# Shaping a minibinder against a Rap1a immunity protein domain

The target is a Rap1a immunity protein domain-containing protein from Oceanospirillaceae.

Target sequence: MKFIYGLLVATLVMSPLLASESEIETKYHAFGMGVTKCVEVNENIEKEEFQFVLKVWLTGYMTAVNSILNKHSIGLSGPDIGRSIEAIRSYCTVPSNEQGSISEAAETYWRGRINEMTTTVAQ

Starting minibinder: MNKKLLRLAYEGFQPFLPEILEDEEDVEEIEEAYESGDDDLLEEKLEEYPPDFIEAVENAQGSFFQ

Predicted starting complex, target first:
């Protein structure tokens, strides 16, 4: 069941999603932030609630990036949430990317960074 | 950690899961827990298989909520 407005919703009855939890009321949670299209990103990226959900999603994403790098004995000094948001914003402002998603934007940036950091330039 | 935040953070982690875990059965158990919608079960599996995940996410979230 999905969050809608965070007010009186049909799911309030037995669902802990609405009545018993620290409410994070956001419509973006219900759709999986990673599948959000760039057209929606461009419309919403400056909105506080959108950025909150995106930042939480990115904490998981950056944990995965760090886990991959740690397998190669490389540690990030910390999650770079701000840089990740800017990478997504920049990706989504390119017109040919409007059908892309947050996952594609983040992967375009971080997969390249992972490859650079985990490999030497071919000799 | 709030289980809804955990689920949301896991959605960012999920694309890398097969690359991070070596055991395909472990991956399948976590993905099944996620798809079931049972956030308690998802938390249980994430504590078991990628044992550092929840701590790492909590630390990262603590940093950006400051």
């Amino acid at each position: 069941m999905k969050f809608i407005y965070g007010l009186l919703v049909a799911t309030l009855v037995m669902s802990p999603l609405l009545a018993s939890e620290s409410e994070i009321e956001t419509k973006y949670h219900a759709f999986g932030m990673g599948v959000t299209k760039c057209v929606e990103v461009n419309e919403n990226i400056e909105k506080e609630e959108f950025q909150f959900v995106l930042k939480v999603w990115l904490t998981g994403y950056m944990t995965a990036v760090n886990s991959i790098l740690n397998k190669h004995s490389i540690g990030l000094s910390g999650p770079d949430i701000g840089r990740s948001i800017e990478a997504i914003r920049s990706y989504c402002t390119v017109p040919s990317n409007e059908q892309g998603s947050i996952s594609e934007a983040a992967e375009t940036y971080w997969r390249g960074r992972i490859n650079e950091m985990t490999t030497t330039v071919a000799q | 950690m709030n289980k809804k935040l955990l689920r949301l953070a896991y959605e960012g982690f999920q694309p890398f899961l097969p690359e991070i875990l070596e055991d395909e059965e472990d991956v399948e158990e976590i993905e099944e827990a996620y798809e079931s919608g049972d956030d308690d079960l998802l938390e249980e599996k994430l504590e078991e298989y990628p044992p550092d995940f929840i701590e790492a996410v909590e630390n990262a979230q603590g940093s950006f909520f400051q």

All structures and binding effects here are computed predictions, not experimental findings.

## Helices 1 and 4 of the binder

Once p.Gly12Ile, p.Ile20Phe, p.Gln61Met and p.Phe65Gln are introduced, the starting design, our baseline, is predicted to bind far more weakly. In the baseline, binder Gly12 skims target Trp57, Gly60 and Tyr61, while binder Ile20 rests on target Ala64 and Ser67. Binder Gln61 and Phe65 meet target Thr59 and Phe52, respectively. The variant cannot be placed reliably, so no one swap can be blamed.

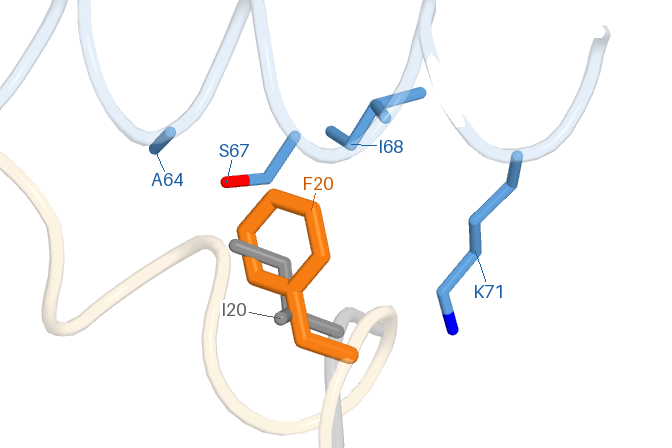
The p.Ile20Phe swap on the baseline pose, with the old side chain gray, the new one orange, and target Ala64, Ser67, Ile68 and Lys71 blue. The close-ups each come from a single predicted structure, whose polar contacts are dashed; the text goes by what most predictions agree on, which may be fewer bonds.

With p.Gly12Leu alone, binding is expected to fall sharply, and again no dependable pose emerges. Glycine reaches target Trp57, Gly60 and Tyr61 without any side chain, so there is probably no room for leucine. Similar crowding could explain the previous variant.

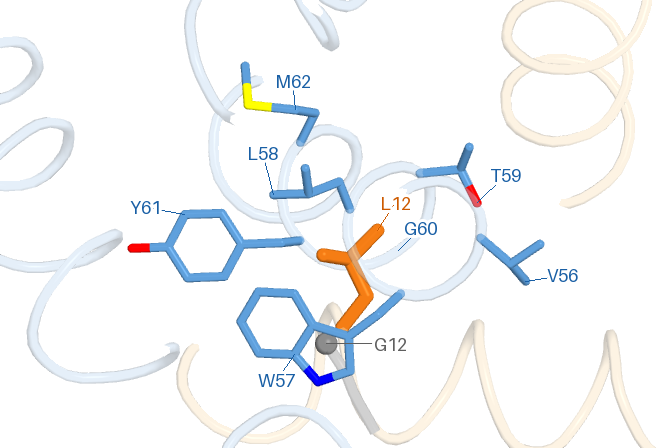
The p.Gly12Leu swap on the baseline pose, near target Trp57, Gly60 and Tyr61.

The interaction made by the variant with p.Asn2Phe, p.Arg7Glu, p.Glu19Pro and p.Gln61Met loses much of its predicted strength, and its placement is uncertain. Binder Asn2 and Arg7 have no stable partners, but Glu19 lies against target Ile68, forms a backbone hydrogen bond with Lys71 and makes a salt bridge to Arg111. Proline removes that charge and may distort helix 1, making it a plausible but unproven culprit.

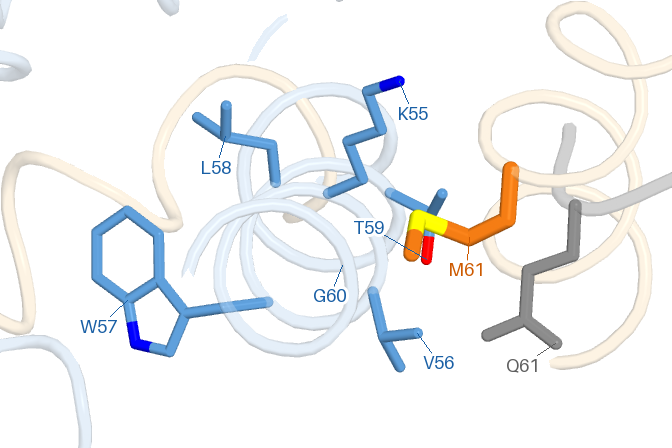
The p.Gln61Met swap on the baseline pose, near target Lys55, Val56 and Thr59.

Together, p.Phe53Ser, p.Ala60Glu, p.Gln61Arg and p.Phe64Ile greatly weaken modelled binding. These helix 4 residues ordinarily cover a strip of the target: Phe53 on Thr63, Ala60 and Gln61 on Thr59, and Phe64 on Lys55, Val56 and Thr59. Removing aromatic rings and adding charges likely spoils that fit, though there is no trustworthy pose to inspect.

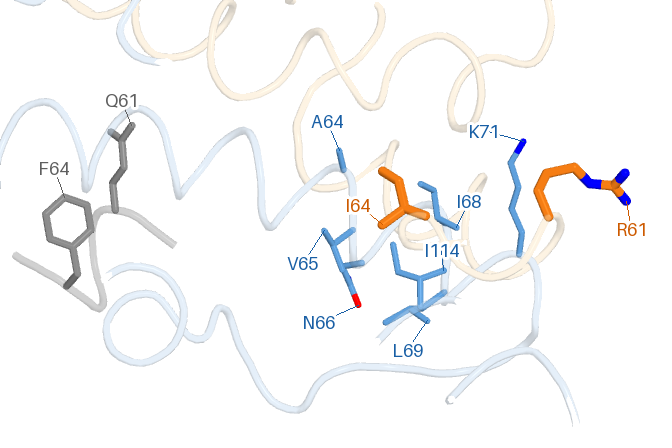
The p.Phe64Ile and p.Gln61Arg swaps on the baseline pose, with target Ala64, Ile68 and Lys71.

## Around target Thr59, Thr63 and Ala64

Carrying p.Phe13Gln, the modelled complex appears far less stable than the baseline. The binder's phenylalanine covers target Gly60, Thr63 and Ala64, small residues that let a flat ring come close to the helix. Glutamine misses Thr63, and binder Phe53 and Phe64 lose their hold on target Thr63 and Thr59, respectively. A new hydrogen bond from binder Glu11 to the backbone of target Met33 does not compensate. The ring seems to help seat both binder helices.

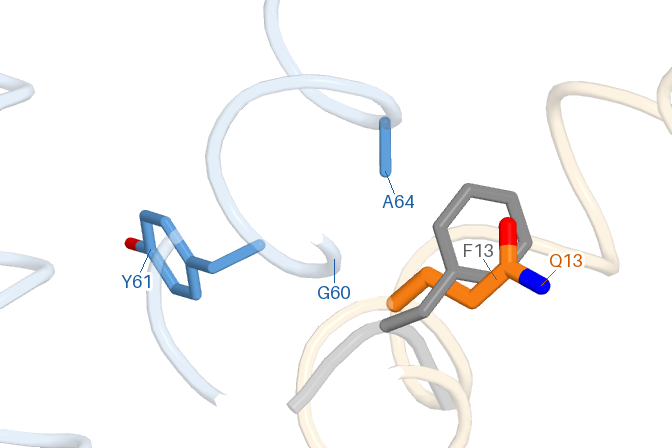
The p.Phe13Gln swap, with the old binder laid onto the new pose, beside target Gly60, Tyr61 and Ala64.

Once p.Ala56Ser is introduced, the design is predicted to be neither a tighter nor a weaker binder. Alanine and serine both just graze target Thr63, so the hydroxyl apparently has little to do. Binder Phe64 picks up target Ile81 without evident benefit, and the baseline stays.

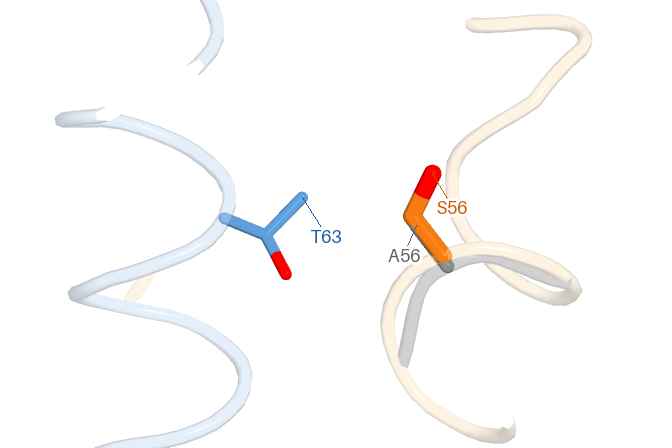
The p.Ala56Ser swap, with the old binder laid onto the new pose, beside target Thr63.

For the variant with p.Lys4Glu, p.Pro18Ser, p.Ala60Gly and p.Phe65Leu, binding is expected to stay about level. Binder positions 4 and 18 have no lasting target contact before or after. Glycine at binder position 60 gives up target Pro79 and only brushes Thr59, while binder Leu65 trades target Phe52 for a faint touch on Val56. These contacts look dispensable, but the swaps are not kept.

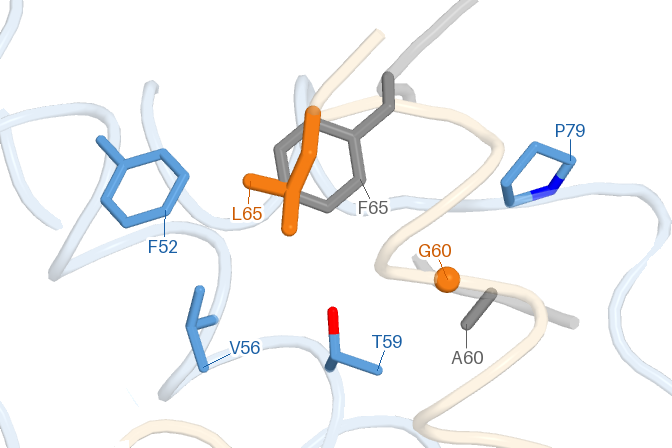
The p.Phe65Leu and p.Ala60Gly swaps near target Phe52, Val56, Thr59 and Pro79.

## The helix 1 face, from target Trp57 to Ile68

The interaction made by the p.Phe16Ser variant is predicted to lose a great deal of strength. Binder Phe16 fills the space among target Tyr61, Ala64, Ile68 and Arg111, whereas serine scarcely reaches Ala64 and Ile68. Binder Ile20 also loses its backbone hydrogen bond with target Lys71. A small polar residue presumably leaves this largely hydrophobic patch uncovered.

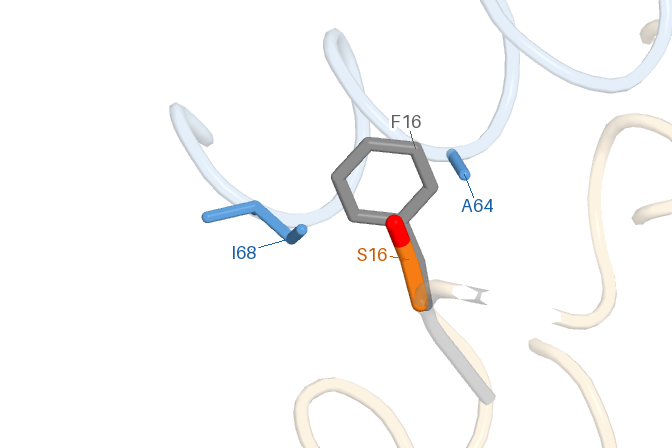
The p.Phe16Ser swap, with the old binder laid onto the new pose, beside target Ala64 and Ile68.

The p.Glu11Asp swap weakens predicted binding. The binder's glutamate lightly touches target His29, Gly32, Met33 and Trp57. Aspartate settles against Gly32, while binder Leu8 slips off target Trp57. The charge is unchanged, so the shorter side chain may shift how this end of helix 1 sits.

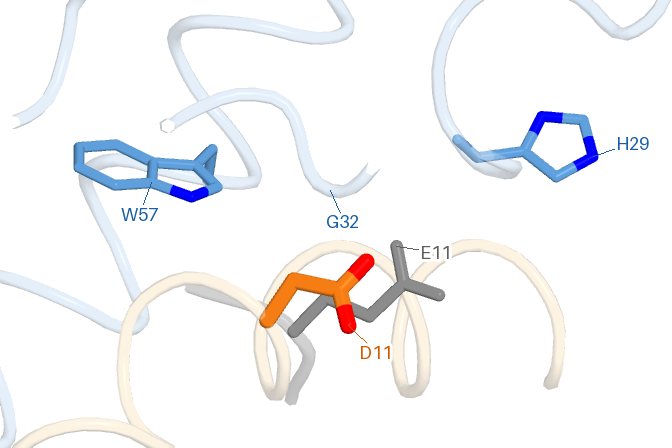
The p.Glu11Asp swap, with the old binder laid onto the new pose, near target His29, Gly32 and Trp57.

Carrying p.Leu5Val, p.Ala9Tyr, p.Gly12Asn and p.Phe16Leu, the complex appears much less stable in the prediction and has no well-defined pose. Binder Leu5 normally covers target Phe52 and Val56, while binder Ala9 and Gly12 face the target helix around Gly60. Enlarging those small residues probably forces the helices apart, which would mask any effect at positions 5 and 16.

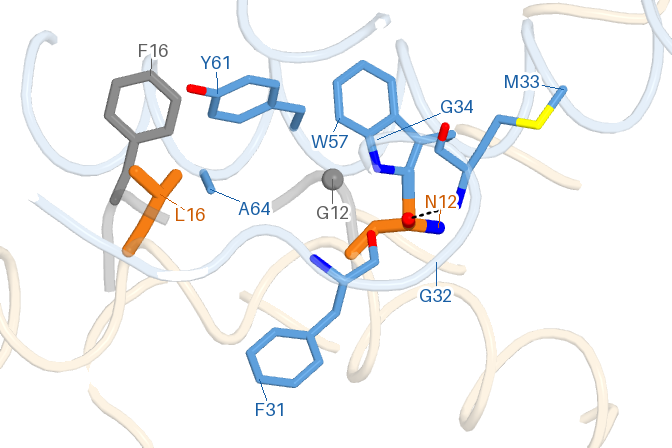
The p.Phe16Leu and p.Gly12Asn swaps near target Met33, Trp57, Tyr61 and Ala64.

## Target Ser67 and the Val56–Thr63 stretch

Once p.Pro50His is introduced, the design becomes a tighter binder in the prediction. Proline in this binder loop has no steady partner, but histidine hydrogen-bonds to target Ser67. Binder Glu11 and Ala56 also close in on target Gly32 and Thr63, respectively. The gain plausibly comes from adding a polar contact while leaving the hydrophobic center intact. This variant becomes the baseline.

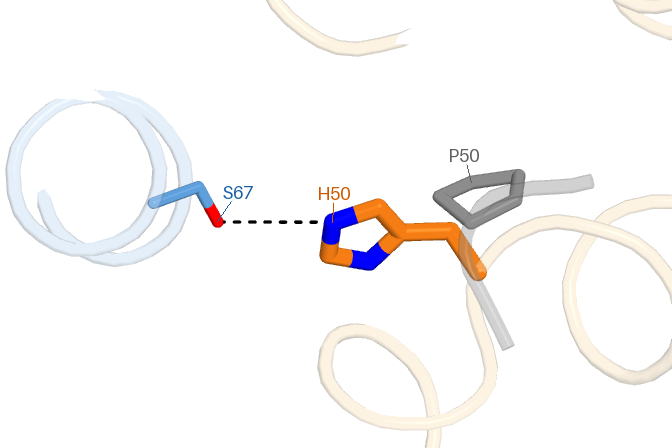
The p.Pro50His swap beside target Ser67.

When p.Leu8Tyr, p.Gln14Arg, p.Tyr34Phe and p.Ala56Tyr are added, binding is expected to drop steeply from the new baseline. Binder Tyr8 keeps target Val53 and Val56 but loses Trp57, and binder Tyr56 reaches only target Thr63, as alanine does. Binder positions 14 and 34 remain off the interface. The tyrosines may be too bulky, though neither is tested alone.

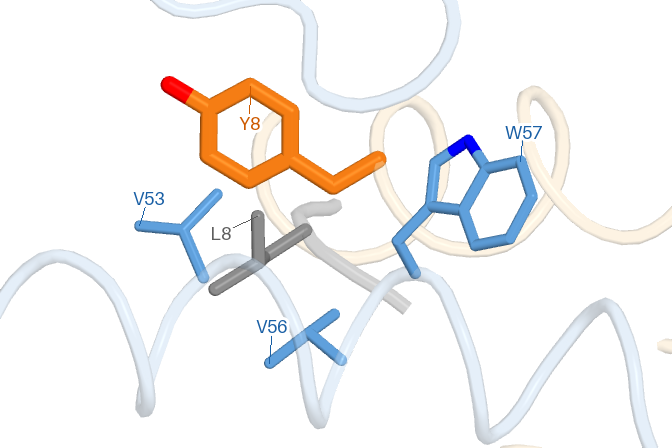
The p.Leu8Tyr swap near target Val53, Val56 and Trp57.

The interaction made by the p.Phe53Lys variant is predicted to be far weaker, and the binder finds no convincing placement. Binder Phe53 lies against target Thr63, and lysine exchanges that broad nonpolar face for a flexible, charged chain. The ring may also brace the binder's own fold.

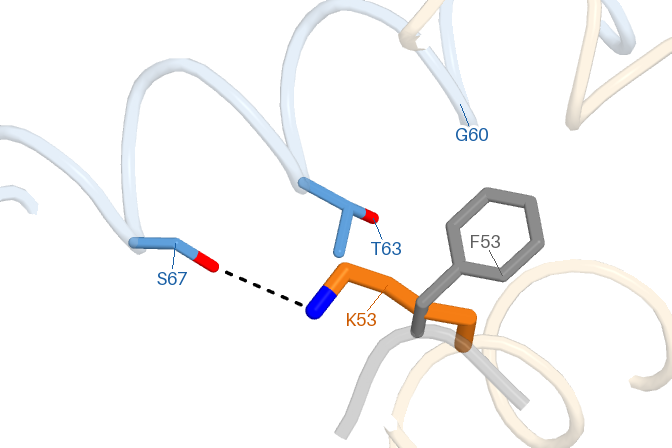
The p.Phe53Lys swap near target Gly60, Thr63 and Ser67.

Combining p.Glu11Lys, p.Phe13Tyr, p.Phe16Met and p.Glu31Arg severely weakens computed binding and leaves the pose unresolved. Binder Glu31 has no regular target contact, but Glu11 now rests on target Phe31 and Gly32, and the binder's phenylalanines flank target Ala64. Reversing a charge or burying a hydroxyl could be costly, but the causes cannot be separated.

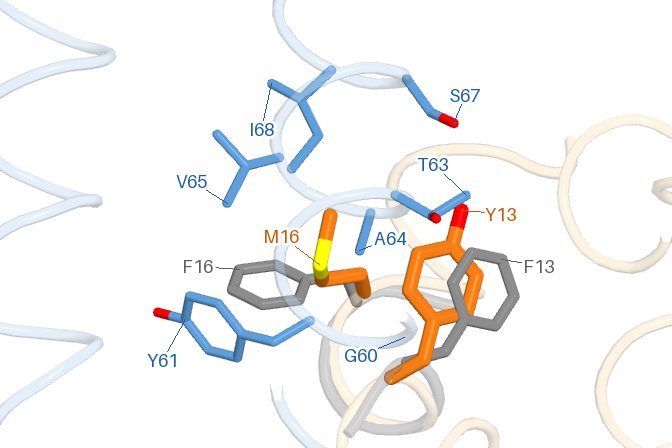
The p.Phe16Met and p.Phe13Tyr swaps on the baseline pose, near target Gly60, Tyr61, Thr63, Ala64 and Ile68.

## Binder positions 8 and 16

Carrying p.Leu5Met, p.Leu8Phe, p.Ala9Asp and p.Glu31Gln, the modelled complex appears far less stable. Binder Met5 preserves leucine's contacts and Gln31 just brushes target Phe31, but binder Phe8 loses target Trp57, as tyrosine does. Binder Asp9 hydrogen-bonds to the backbone of target Gly60, while binder Phe53 and Ala56 lift off target Thr63. One hydrogen bond probably cannot pay for a confined carboxylate and looser packing.

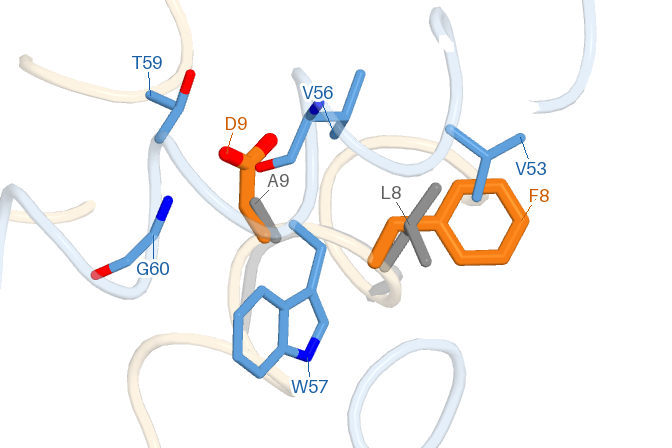
The p.Leu8Phe and p.Ala9Asp swaps near target Val53, Val56, Trp57 and Gly60.

Once p.Leu8Ile, p.Phe16Tyr, p.Glu19Gln and p.Phe53Trp are introduced, the design is predicted to be a much weaker binder. Binder Ile8 and Trp53 keep their predecessors' partners. Binder Tyr16 gains a hydrogen bond to target Tyr61 but leaves Arg111, and binder Gln19 loses both target Ile68 and the Arg111 salt bridge. Helix 4 loosens too, with binder Phe64 leaving target Phe52 and Val56. These losses may add up, though none is isolated.

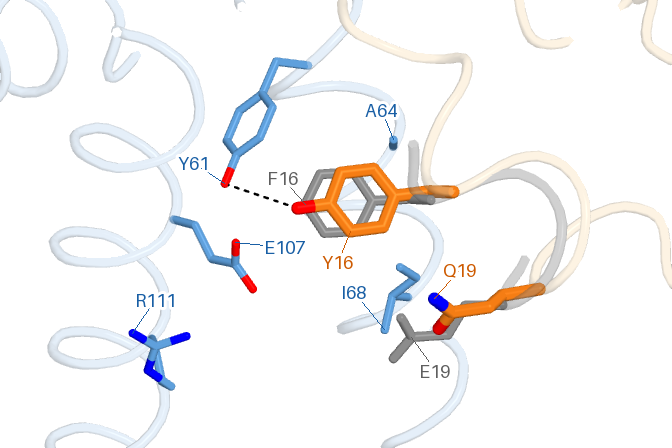
The p.Phe16Tyr and p.Glu19Gln swaps near target Tyr61, Ile68, Glu107 and Arg111.

For the variant with p.Leu8Val, p.Phe16Leu, p.Asp40Glu and p.Ala60Val, binding is expected to increase over the baseline. Binder Leu16 gives up target Arg111 but adds Val65 while holding Tyr61, Ala64 and Ile68. Binder Val8 releases target Val53 and keeps Val56 and Trp57. Binder Val60 presses on target Thr59, which alanine only grazes in this baseline, and binder Glu40 stays off the interface.

Binder Ala56 and Phe64 let go of target Thr63 and Val56, respectively, yet the aliphatic side chains seem to fit better overall. The credit belongs to the set, and all four swaps are kept. The earlier setback involving p.Phe16Leu therefore probably arises from the swaps that accompany it there.

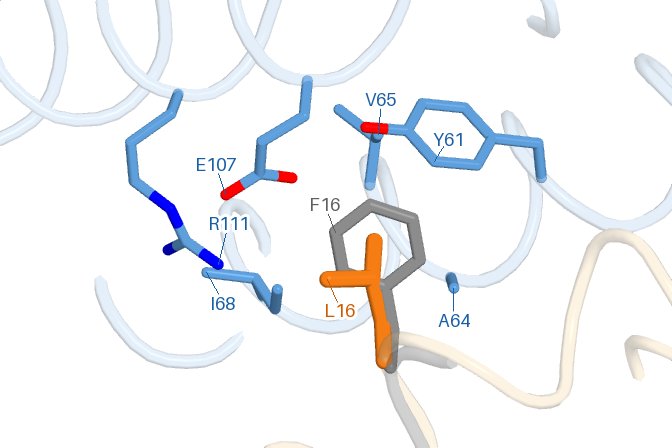
The p.Phe16Leu swap, with the old binder laid onto the new pose, near target Tyr61, Ala64, Val65 and Ile68.

## The whole interface

The best design carries p.Leu8Val, p.Phe16Leu, p.Asp40Glu, p.Pro50His and p.Ala60Val. Its interface is modelled with confidence, and it is predicted to bind far better than the starting design.

Final sequence: MNKKLLRVAYEGFQPLLPEILEDEEDVEEIEEAYESGDDELLEEKLEEYHPDFIEAVENVQGSFFQ

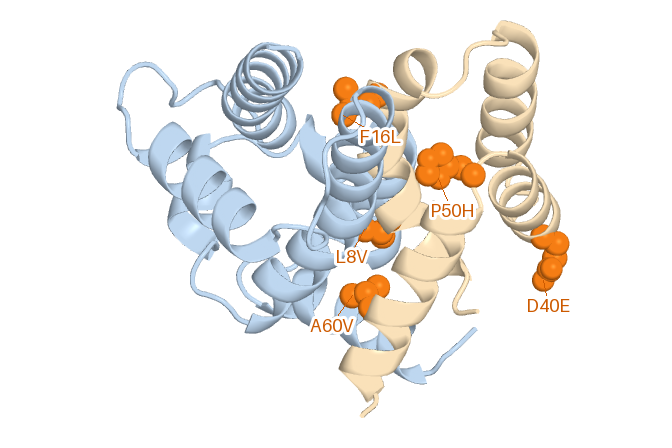
The final complex, with the target pale blue, the binder pale orange and side chains that differ from the start as orange spheres.

The predictions favor a close, mostly hydrophobic fit along the target helix from Phe52 to Ile68. On the binder, that means phenylalanine at 13 and 53 over target Gly60 and Thr63, and a substantial nonpolar residue at 16, such as leucine, against target Tyr61, Ala64, Val65 and Ile68. Binder Leu5, Ile20, Val60 and Phe64 extend the packing, and position 8 seems best served by an aliphatic residue that reaches target Trp57.

At the edges, the predictions favor binder His50 hydrogen-bonding to target Ser67, and glutamate over aspartate at binder position 11. The salt bridge from binder Glu19 to target Arg111 also looks worth keeping, though it is never tested alone.

They argue against adding a side chain at binder Gly12, or putting glutamine at 13, serine at 16 or lysine at 53. On less direct evidence, they also disfavor enlarging binder Ala9 or placing an aromatic ring at position 8. New hydrogen bonds appear to help this target's binder only when the central packing survives.